The target is 8-oxo-dGTP diphosphatase from Brochothrix.

Target sequence: MLPYTICFLKYKNQILLLNRMKAPWMGNWNGVGGKLEPNETPEACVLREVEEETGIVLEAVSARGEMHWTNFGEANSGMYVYTAELTERPFQTPIATAEGILDFKPLDWILAEANTGVVNNLKPLFESVFTAEPDSRYLAAYEGNKLVQFCKKN

Starting minibinder: MTLKEIFEEIFQFFKENPEVAKKNGLGEDELNAQRLNMQYYLKEVEKDPSLEDKYIKYLKEFLEQFKKYL

Co-folded model of the target and the binder:
């Protein structure tokens, strides 16, 4: 059982990201999500965290597998990865929240080589995540905060 | 140092370094949203004053991450 969930909400070519006000990755843009509560399923967790952080009540979410990481912080860990397609823009962004800044960021900005604002596993993850099968596995190997290897195992 | 003082230091940093702000997706609108985030932290500190030093530590770390791009 992995301890975390993450969700990438997509509206057209834009992804709703959170600039976090807490470690890890404070100051960088990442998906919304959080830690599973006791006896909570991963899907229940991601729906709850999305509503808490953004106010969006998702009707559907797509499971995109798991990302596992090594040598990041105290122990190897991972998160359940989800995506959601939004048919309409739910609100104007950027907006302030207790968790940080929410903003819809264009996919080409996220993927740009010069971009220093996104969490470093997003670019390689986004190569396949929006079409990934529910049993997909991603591996992220770190040295400190430096991503030294990223691959999709299946 | 107070919570307001560290927030003002952050805003001054990005005012003086707009290219760092742009490369990190923190343009004028995002920085205005960050100013509103200060209100959330002030309200939380009113409820629990022991949080102030913790929030100042987080905001100092926030600022230090962006100084690496100078």
């Amino acid at each position: 059982m992995l301890p975390y969930t993450i969700c990438f909400l997509k509206y057209k070519n834009q992804i709703l990201l959170l600039n976090r006000m807490k470690a890890p990755w404070m100051g960088n843009w990442n998906g919304v999500g959080g830690k599973l509560e006791p006896n909570e399923t991963p899907e229940a967790c991601v729906l709850r965290e999305v509503e808490e952080e953004t106010g969006i009540v998702l009707e559907a979410v797509s499971a995109r597998g798991e990302m596992h990481w090594t040598n990041f912080g105290e122990a190897n860990s991972g998160m359940y990865v989800y995506t959601a397609e939004l048919t309409e823009r739910p609100f104007q962004t950027p907006i302030a929240t207790a968790e940080g800044i929410l903003d819809f960021k264009p996919l080409d900005w996220i993927l740009a080589e010069a971009n220093t604002g996104v969490v470093n596993n997003l670019k390689p993850l986004f190569e396949s995540v929006f079409t990934a099968e529910p049993d997909s596995r991603y591996l992220a190997a770190y040295e400190g905060n430096k991503l030294v290897q990223f691959c999709k195992k299946n | 140092m107070t919570l307001k003082e560290i927030f003002e230091e952050i805003f001054q940093f990005f005012k003086e370094n707009p290219e760092v702000a742009k490369k990190n997706g923190l343009g004028e609108d995002e920085l205005n949203a960050q100013r509103l985030n200060m209100q959330y932290y002030l309200k939380e500190v009113e409820k629990d004053p022991s949080l102030e030093d913790k929030y100042i530590k987080y905001l100092k770390e926030f600022l230090e991450q962006f100084k690496k791009y100078l």

All structures and binding outcomes here are computed predictions, not measurements.

The model says K23->M weakens the interface. In helix 2 of the binder, lysine only grazes target W109 and N115 through G117. Methionine makes backbone hydrogen bonds with target T116 and G117, while binder F66 loses target G27. The lost charge or packing may outweigh those bonds. The starting design remains the parent.

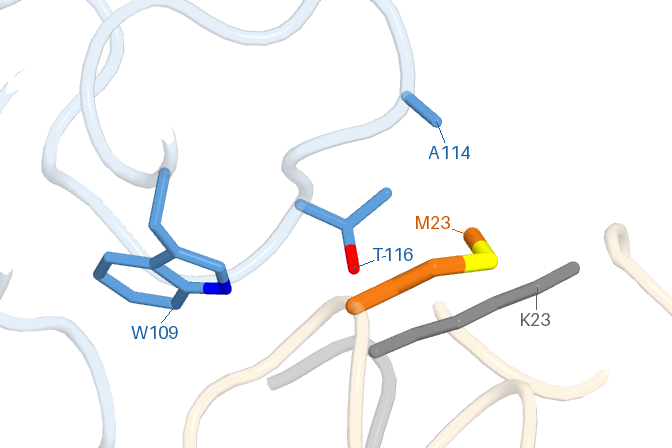
K23->M near target W109, A114 and T116, with the old side chain gray, the new one orange and target residues blue. Throughout, dashed lines are the polar contacts of just the one model drawn; only those that persist from model to model count as bonds in the text.

With F66->Q, the predicted hold on the target tightens. The helix 4 phenylalanine rested on target G27, whereas glutamine just brushes target T116. Some contacts lapse elsewhere, but binder K22, A33 and L59 gain target W109, I101 and M26, respectively. The benefit may come from how the whole binder settles. This mutant becomes the parent.

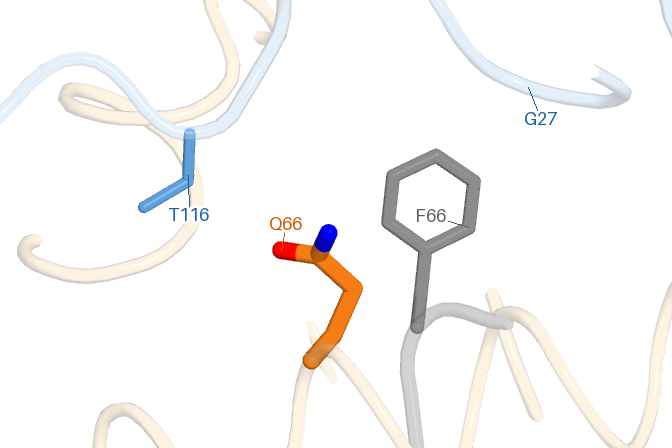
F66->Q with target G27 and T116.

The affinity of the K22->S, Q66->K mutant probably sinks below the parent's. In helix 2, the backbone hydrogen bond from position 22 to target W109 disappears, and binder K66 lies loosely by target G27 instead of T116. The binder also adopts a different pose, so neither edit can be blamed separately. Both are dropped.

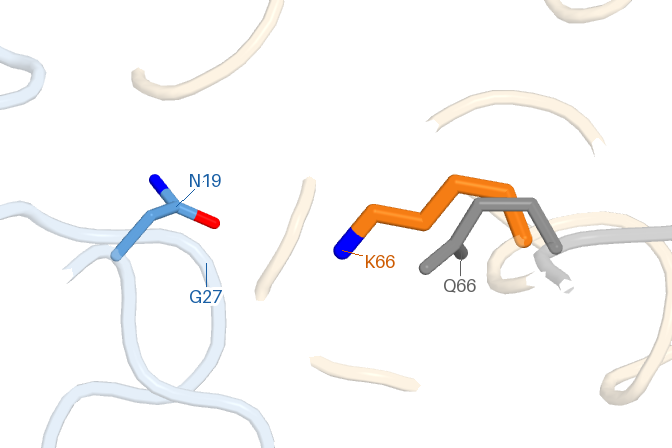
Q66->K near target N19 and G27, with the old binder overlaid on the new pose.

For N37->Q, the predicted verdict is an improved binder. Like asparagine, glutamine at this helix 3 position hydrogen-bonds to the backbone of target T97 and lies against G100. Its extra methylene seems to let it reach target I101 too, adding nonpolar contact without giving up the amide. The edit is carried forward.

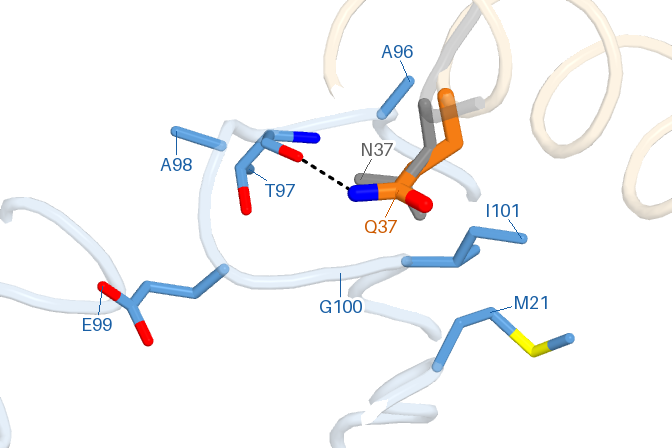
N37->Q with target M21 and A96 through I101.

The model says D29->S with L59->E weakens the interface greatly. In the parent, D29 in helix 3 meets target P94 and L59 in helix 4 meets target M26. The mutant cannot be placed reliably. A charge beside methionine is a plausible cost, but the edits are not tested apart. Neither is kept.

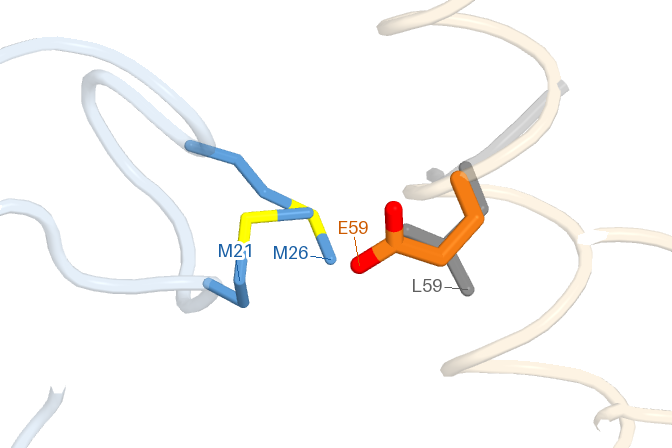
L59->E near target M21 and M26, overlaid on the parent's pose.

With K23->M and Y69->W, the modelled hold loosens. Binder M23 keeps the backbone bond to target T116, adds one to G117 and leans on T116. In helix 4, tryptophan touches target T116 as tyrosine did. These contacts do not explain the decline, although it echoes the earlier result for methionine. The parent stands.

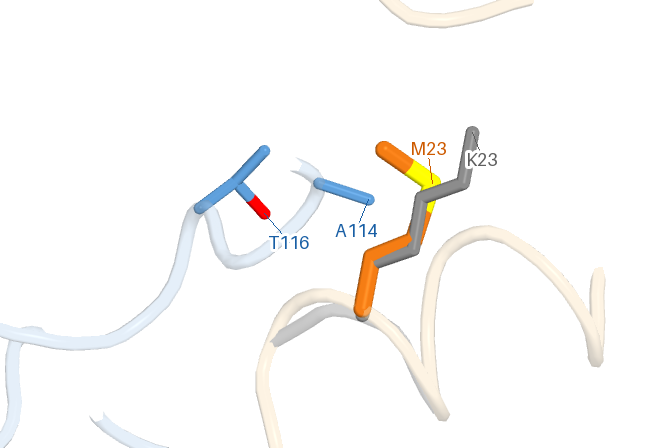
K23->M with target A114 and T116.

The affinity of the Q34->F, F62->Y mutant probably rises above the parent's. In helix 3, glutamine contacted target I101, and phenylalanine spans both I101 and M21. In helix 4, tyrosine extends position 62 from target G27 to M21 and M26. Aromatic rings suit methionine's flexible, polarizable side chain, so either edit could contribute. Both enter the parent.

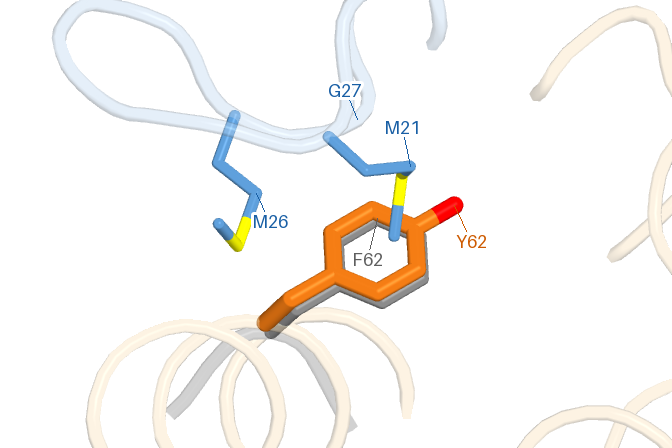
F62->Y with target M21, M26 and G27.

For G25->I, Y58->I and L59->I together, the predicted verdict is a severely impaired binder. The parent's loop glycine bonds through its backbone to target K105. In helix 4, Y58 covers target A23 and M26, and L59 skims target M21 and M26. No dependable pose emerges for the mutant. Isoleucine might strain the loop or fit the helix poorly, and all three edits are discarded.

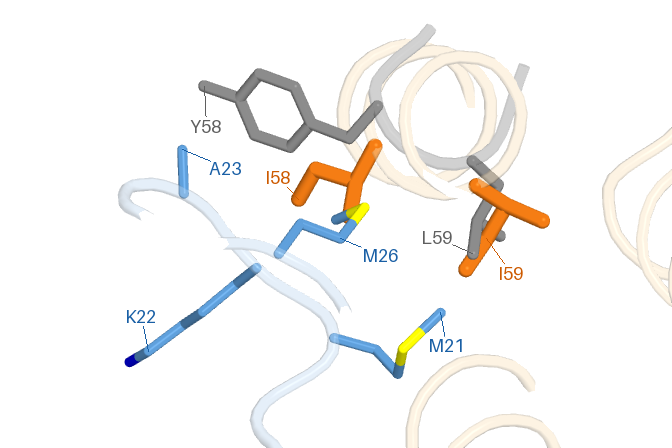
Y58->I and L59->I near target M21, K22, A23 and M26, overlaid on the parent's pose.

The model says N24->R leaves the interface about as strong as before. This helix 2 position retains its backbone bond to target W29. Arginine also bonds to the backbones of target G27 and T116 and lies along T116 and G117. Binder E30 gains target W29, but binder Y62 loses target M21, which may offset the additions. The parent is retained.

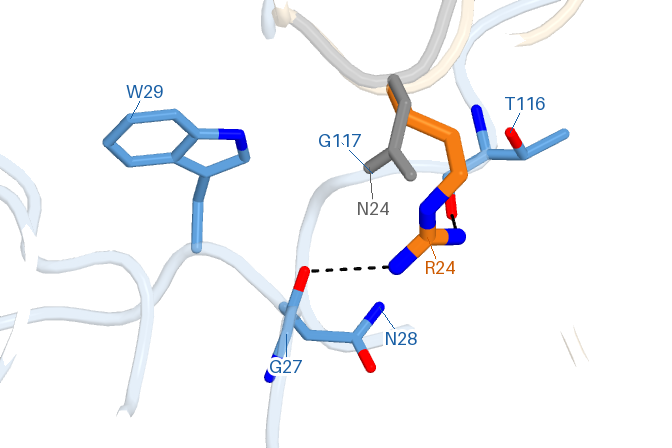
N24->R with target G27, N28, W29, T116 and G117.

With N24->R and E30->V, the predicted hold is essentially unchanged. Arginine makes the same contacts again. In helix 3, valine gives up glutamate's salt bridge to target K105, escapes the like charge of target D103, and nestles against target W29, P94 and I101. Binder Y62 and Q66 gain hydrogen bonds, while Y41 and Y58 lose contacts. The changes appear to balance, and the pair is not adopted.

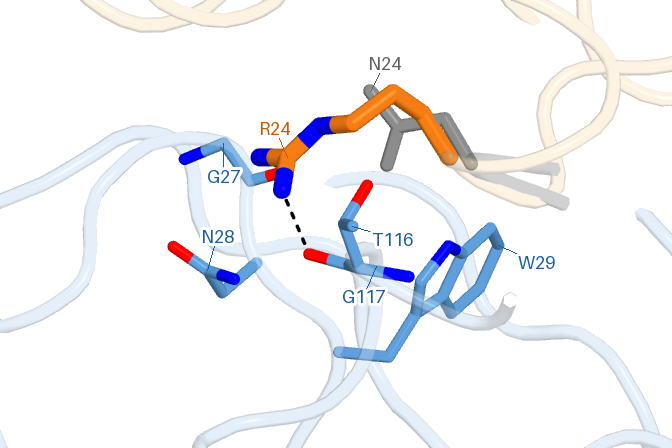
N24->R beside target G27 through W29, T116 and G117.

The affinity of the D29->F, E30->R, L36->F mutant probably falls far below the parent's. All three sit in helix 3, where D29 and E30 flank target P94 and L36 grazes target A96. The model finds no trustworthy pose. Arginine in place of the salt-bridging glutamate could repel target K105, and the rings could crowd the surface. None is kept.

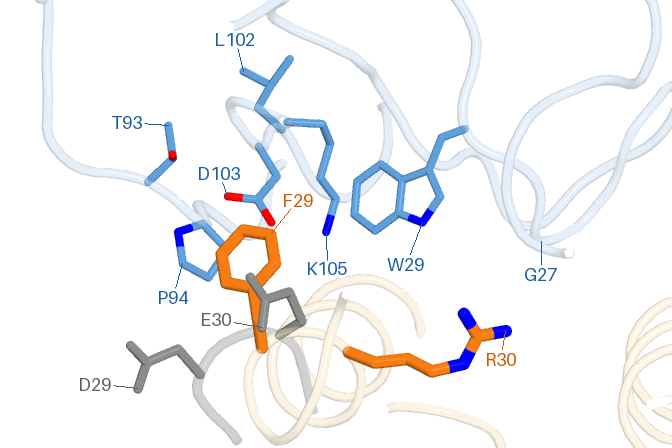
E30->R and D29->F near target W29, P94, D103 and K105, overlaid on the parent's pose.

For D29->L, E30->Y and Y62->T, the predicted verdict is a badly impaired binder. The mutant has no reliable placement. It removes both acids beside target P94, including the partner of target K105, along with the ring covering target M21, M26 and G27. Either patch could account for the loss, and the parent stays.

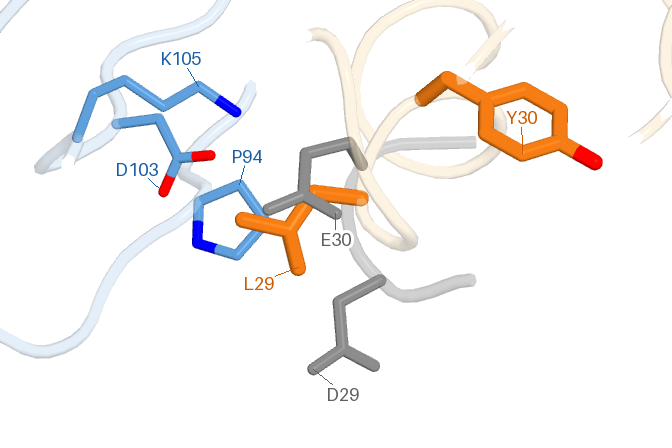
E30->Y and D29->L near target P94, D103 and K105, overlaid on the parent's pose.

The model says E30->V on its own weakens the interface sharply. Glutamate touched target P94 and D103 and paired with K105, but valine finds no stable contact. Binder K23 also loses its bond to target T116, and binder Y62 leaves target M21 and M26. Valine was tolerated alongside R24, which suggests that arginine can steady a binder lacking the salt bridge. E30 stays.

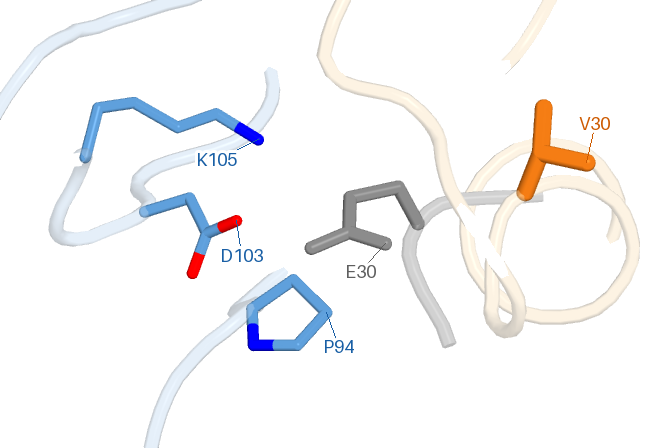
E30->V with target P94, D103 and K105.

With N24->R, Y40->I and Y58->N, the modelled hold tightens. Arginine again bridges the backbones of target G27 and T116. In helix 3, I40 keeps tyrosine's contact with target A96 and T97 but loses A98 and the hydrogen bond to A96. Binder N58 only skirts target M21 and M26, while binder L26 and E30 gain target W29 and A33 gains target I95. Since arginine alone was neutral, the smaller side chains may allow better seating, perhaps in concert with it. All three are carried forward.

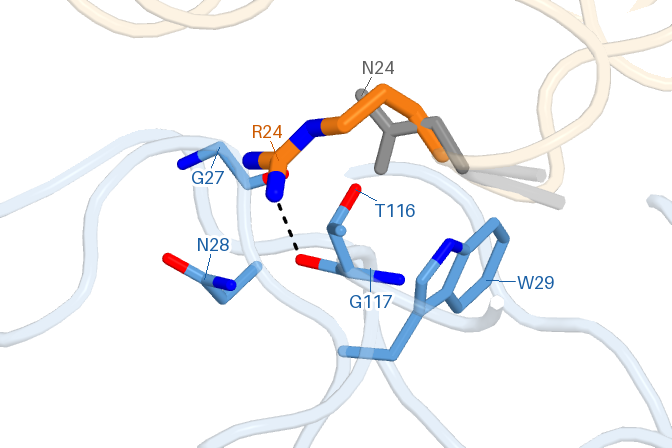
N24->R among target G27, N28, W29, T116 and G117.

The affinity of the E44->Q, Y62->D mutant probably drops well below the parent's. Position 44 in helix 3 is marginal to target A98 with either residue. Binder Y62 hydrogen-bonded to target N19 and covered N19, M21, M26 and G27, whereas aspartate keeps only M26. Trading that ring for a short charged group is the likelier cause. Both edits are dropped.

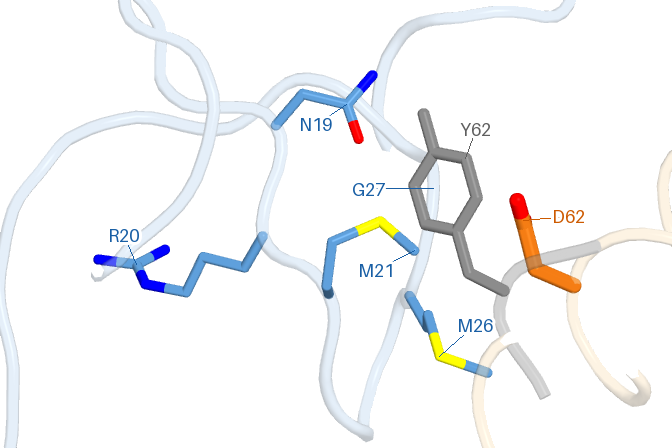
Y62->D with target N19, R20, M21, M26 and G27.

For G25->S, L59->F and E61->L, the predicted verdict is a much impaired binder. Serine keeps the loop's backbone bond to target K105, adds a side-chain bond and touches target W29 and W109. In helix 4, positions 59 and 61 still meet target M21 and M26, respectively. However, binder K23 loses its bond to target T116, and R24 lifts off T116 and G117. A side chain at 25 may displace these neighbors, though the edit is not isolated. The parent is kept.

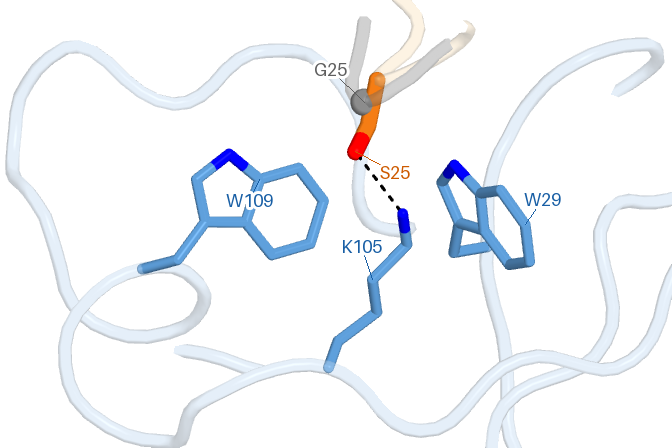
G25->S with target W29, K105 and W109.

The model says K23->R with D29->E leaves the interface intact at about the parent's strength. Binder R23 preserves the backbone bonds to target T116 and G117, and binder E29 still meets target P94, although Y62 slips off target N19. Both edits conserve charge, which may explain the tolerance. Neither is adopted.

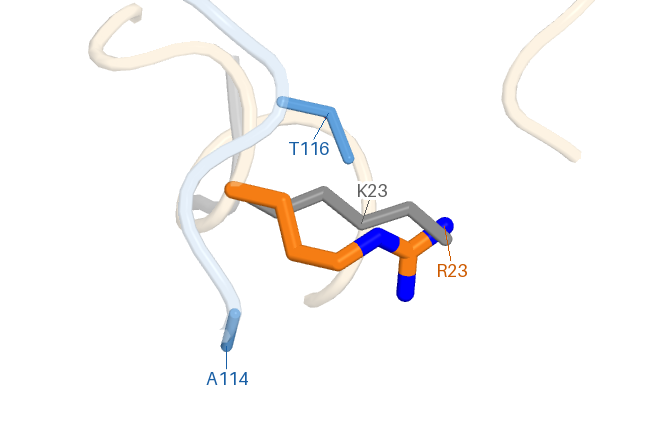
K23->R with target A114 and T116.

With K23->R and L36->D, the predicted hold is about the same. The backbone bonds at binder position 23 persist, and binder I40 gains target A98. Aspartate, like leucine, hardly reaches target A96, so position 36 seems peripheral enough to accept a charge. The parent is unchanged.

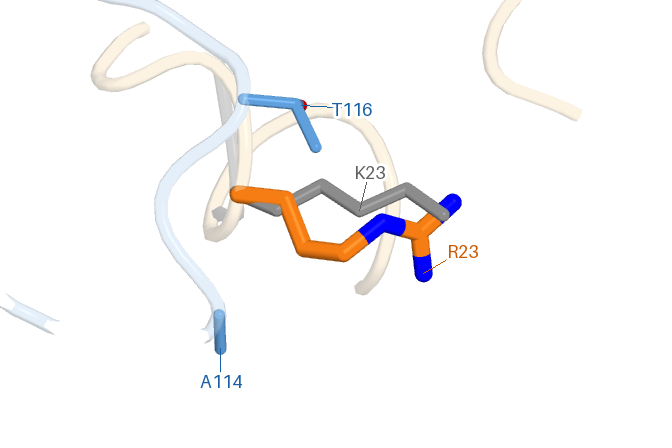
K23->R beside target A114 and T116.

The best design overall is the mutant that introduced N24->R, Y40->I and Y58->N, and it also carries F66->Q, N37->Q, Q34->F and F62->Y. It is predicted to bind far better than the start, with a confidently modelled interface.

Final sequence: MTLKEIFEEIFQFFKENPEVAKKRGLGEDELNAFRLQMQIYLKEVEKDPSLEDKYIKNLKEYLEQQKKYL

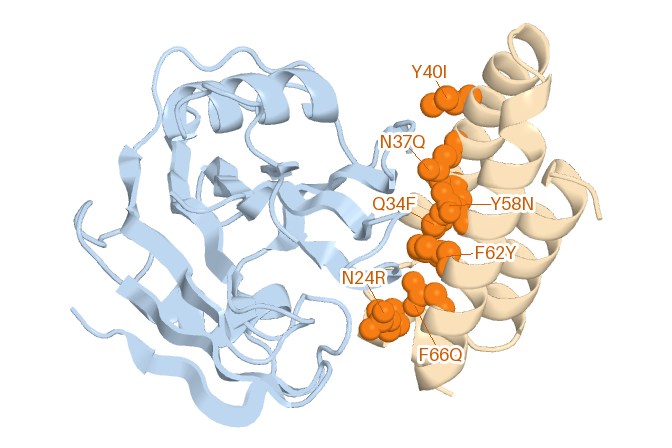
The final complex, with the target pale blue, the binder pale orange and side chains that differ from the start as orange spheres.

The predictions favor aromatic cover over the target's methionine patch, with binder F34 against target M21 and I101 and binder Y62 across target N19, M21, M26 and G27. Along target P94 through I101, they favor a glutamine at binder 37 to bond with the T97 backbone, with A33 and I40 supplying nonpolar contact. Binder E30 pairs with target K105 and is best kept, since its replacement was tolerated only alongside R24.

Around target W29, K105, T116 and G117, much of the modelled grip runs through the backbone of binder positions 23 to 25. The preferred residues are lysine or arginine at 23, arginine at 24 in combination with I40 and N58, and glycine at 25. Glutamine is favored over phenylalanine at 66, and in the final design it bonds to the backbone of target G27.

The predictions argue against methionine at binder 23 and valine alone at 30. Small residues at 62, side chains at 25, loss of the acid at 29 and replacements for L59 also look risky, though each was tested only with other edits.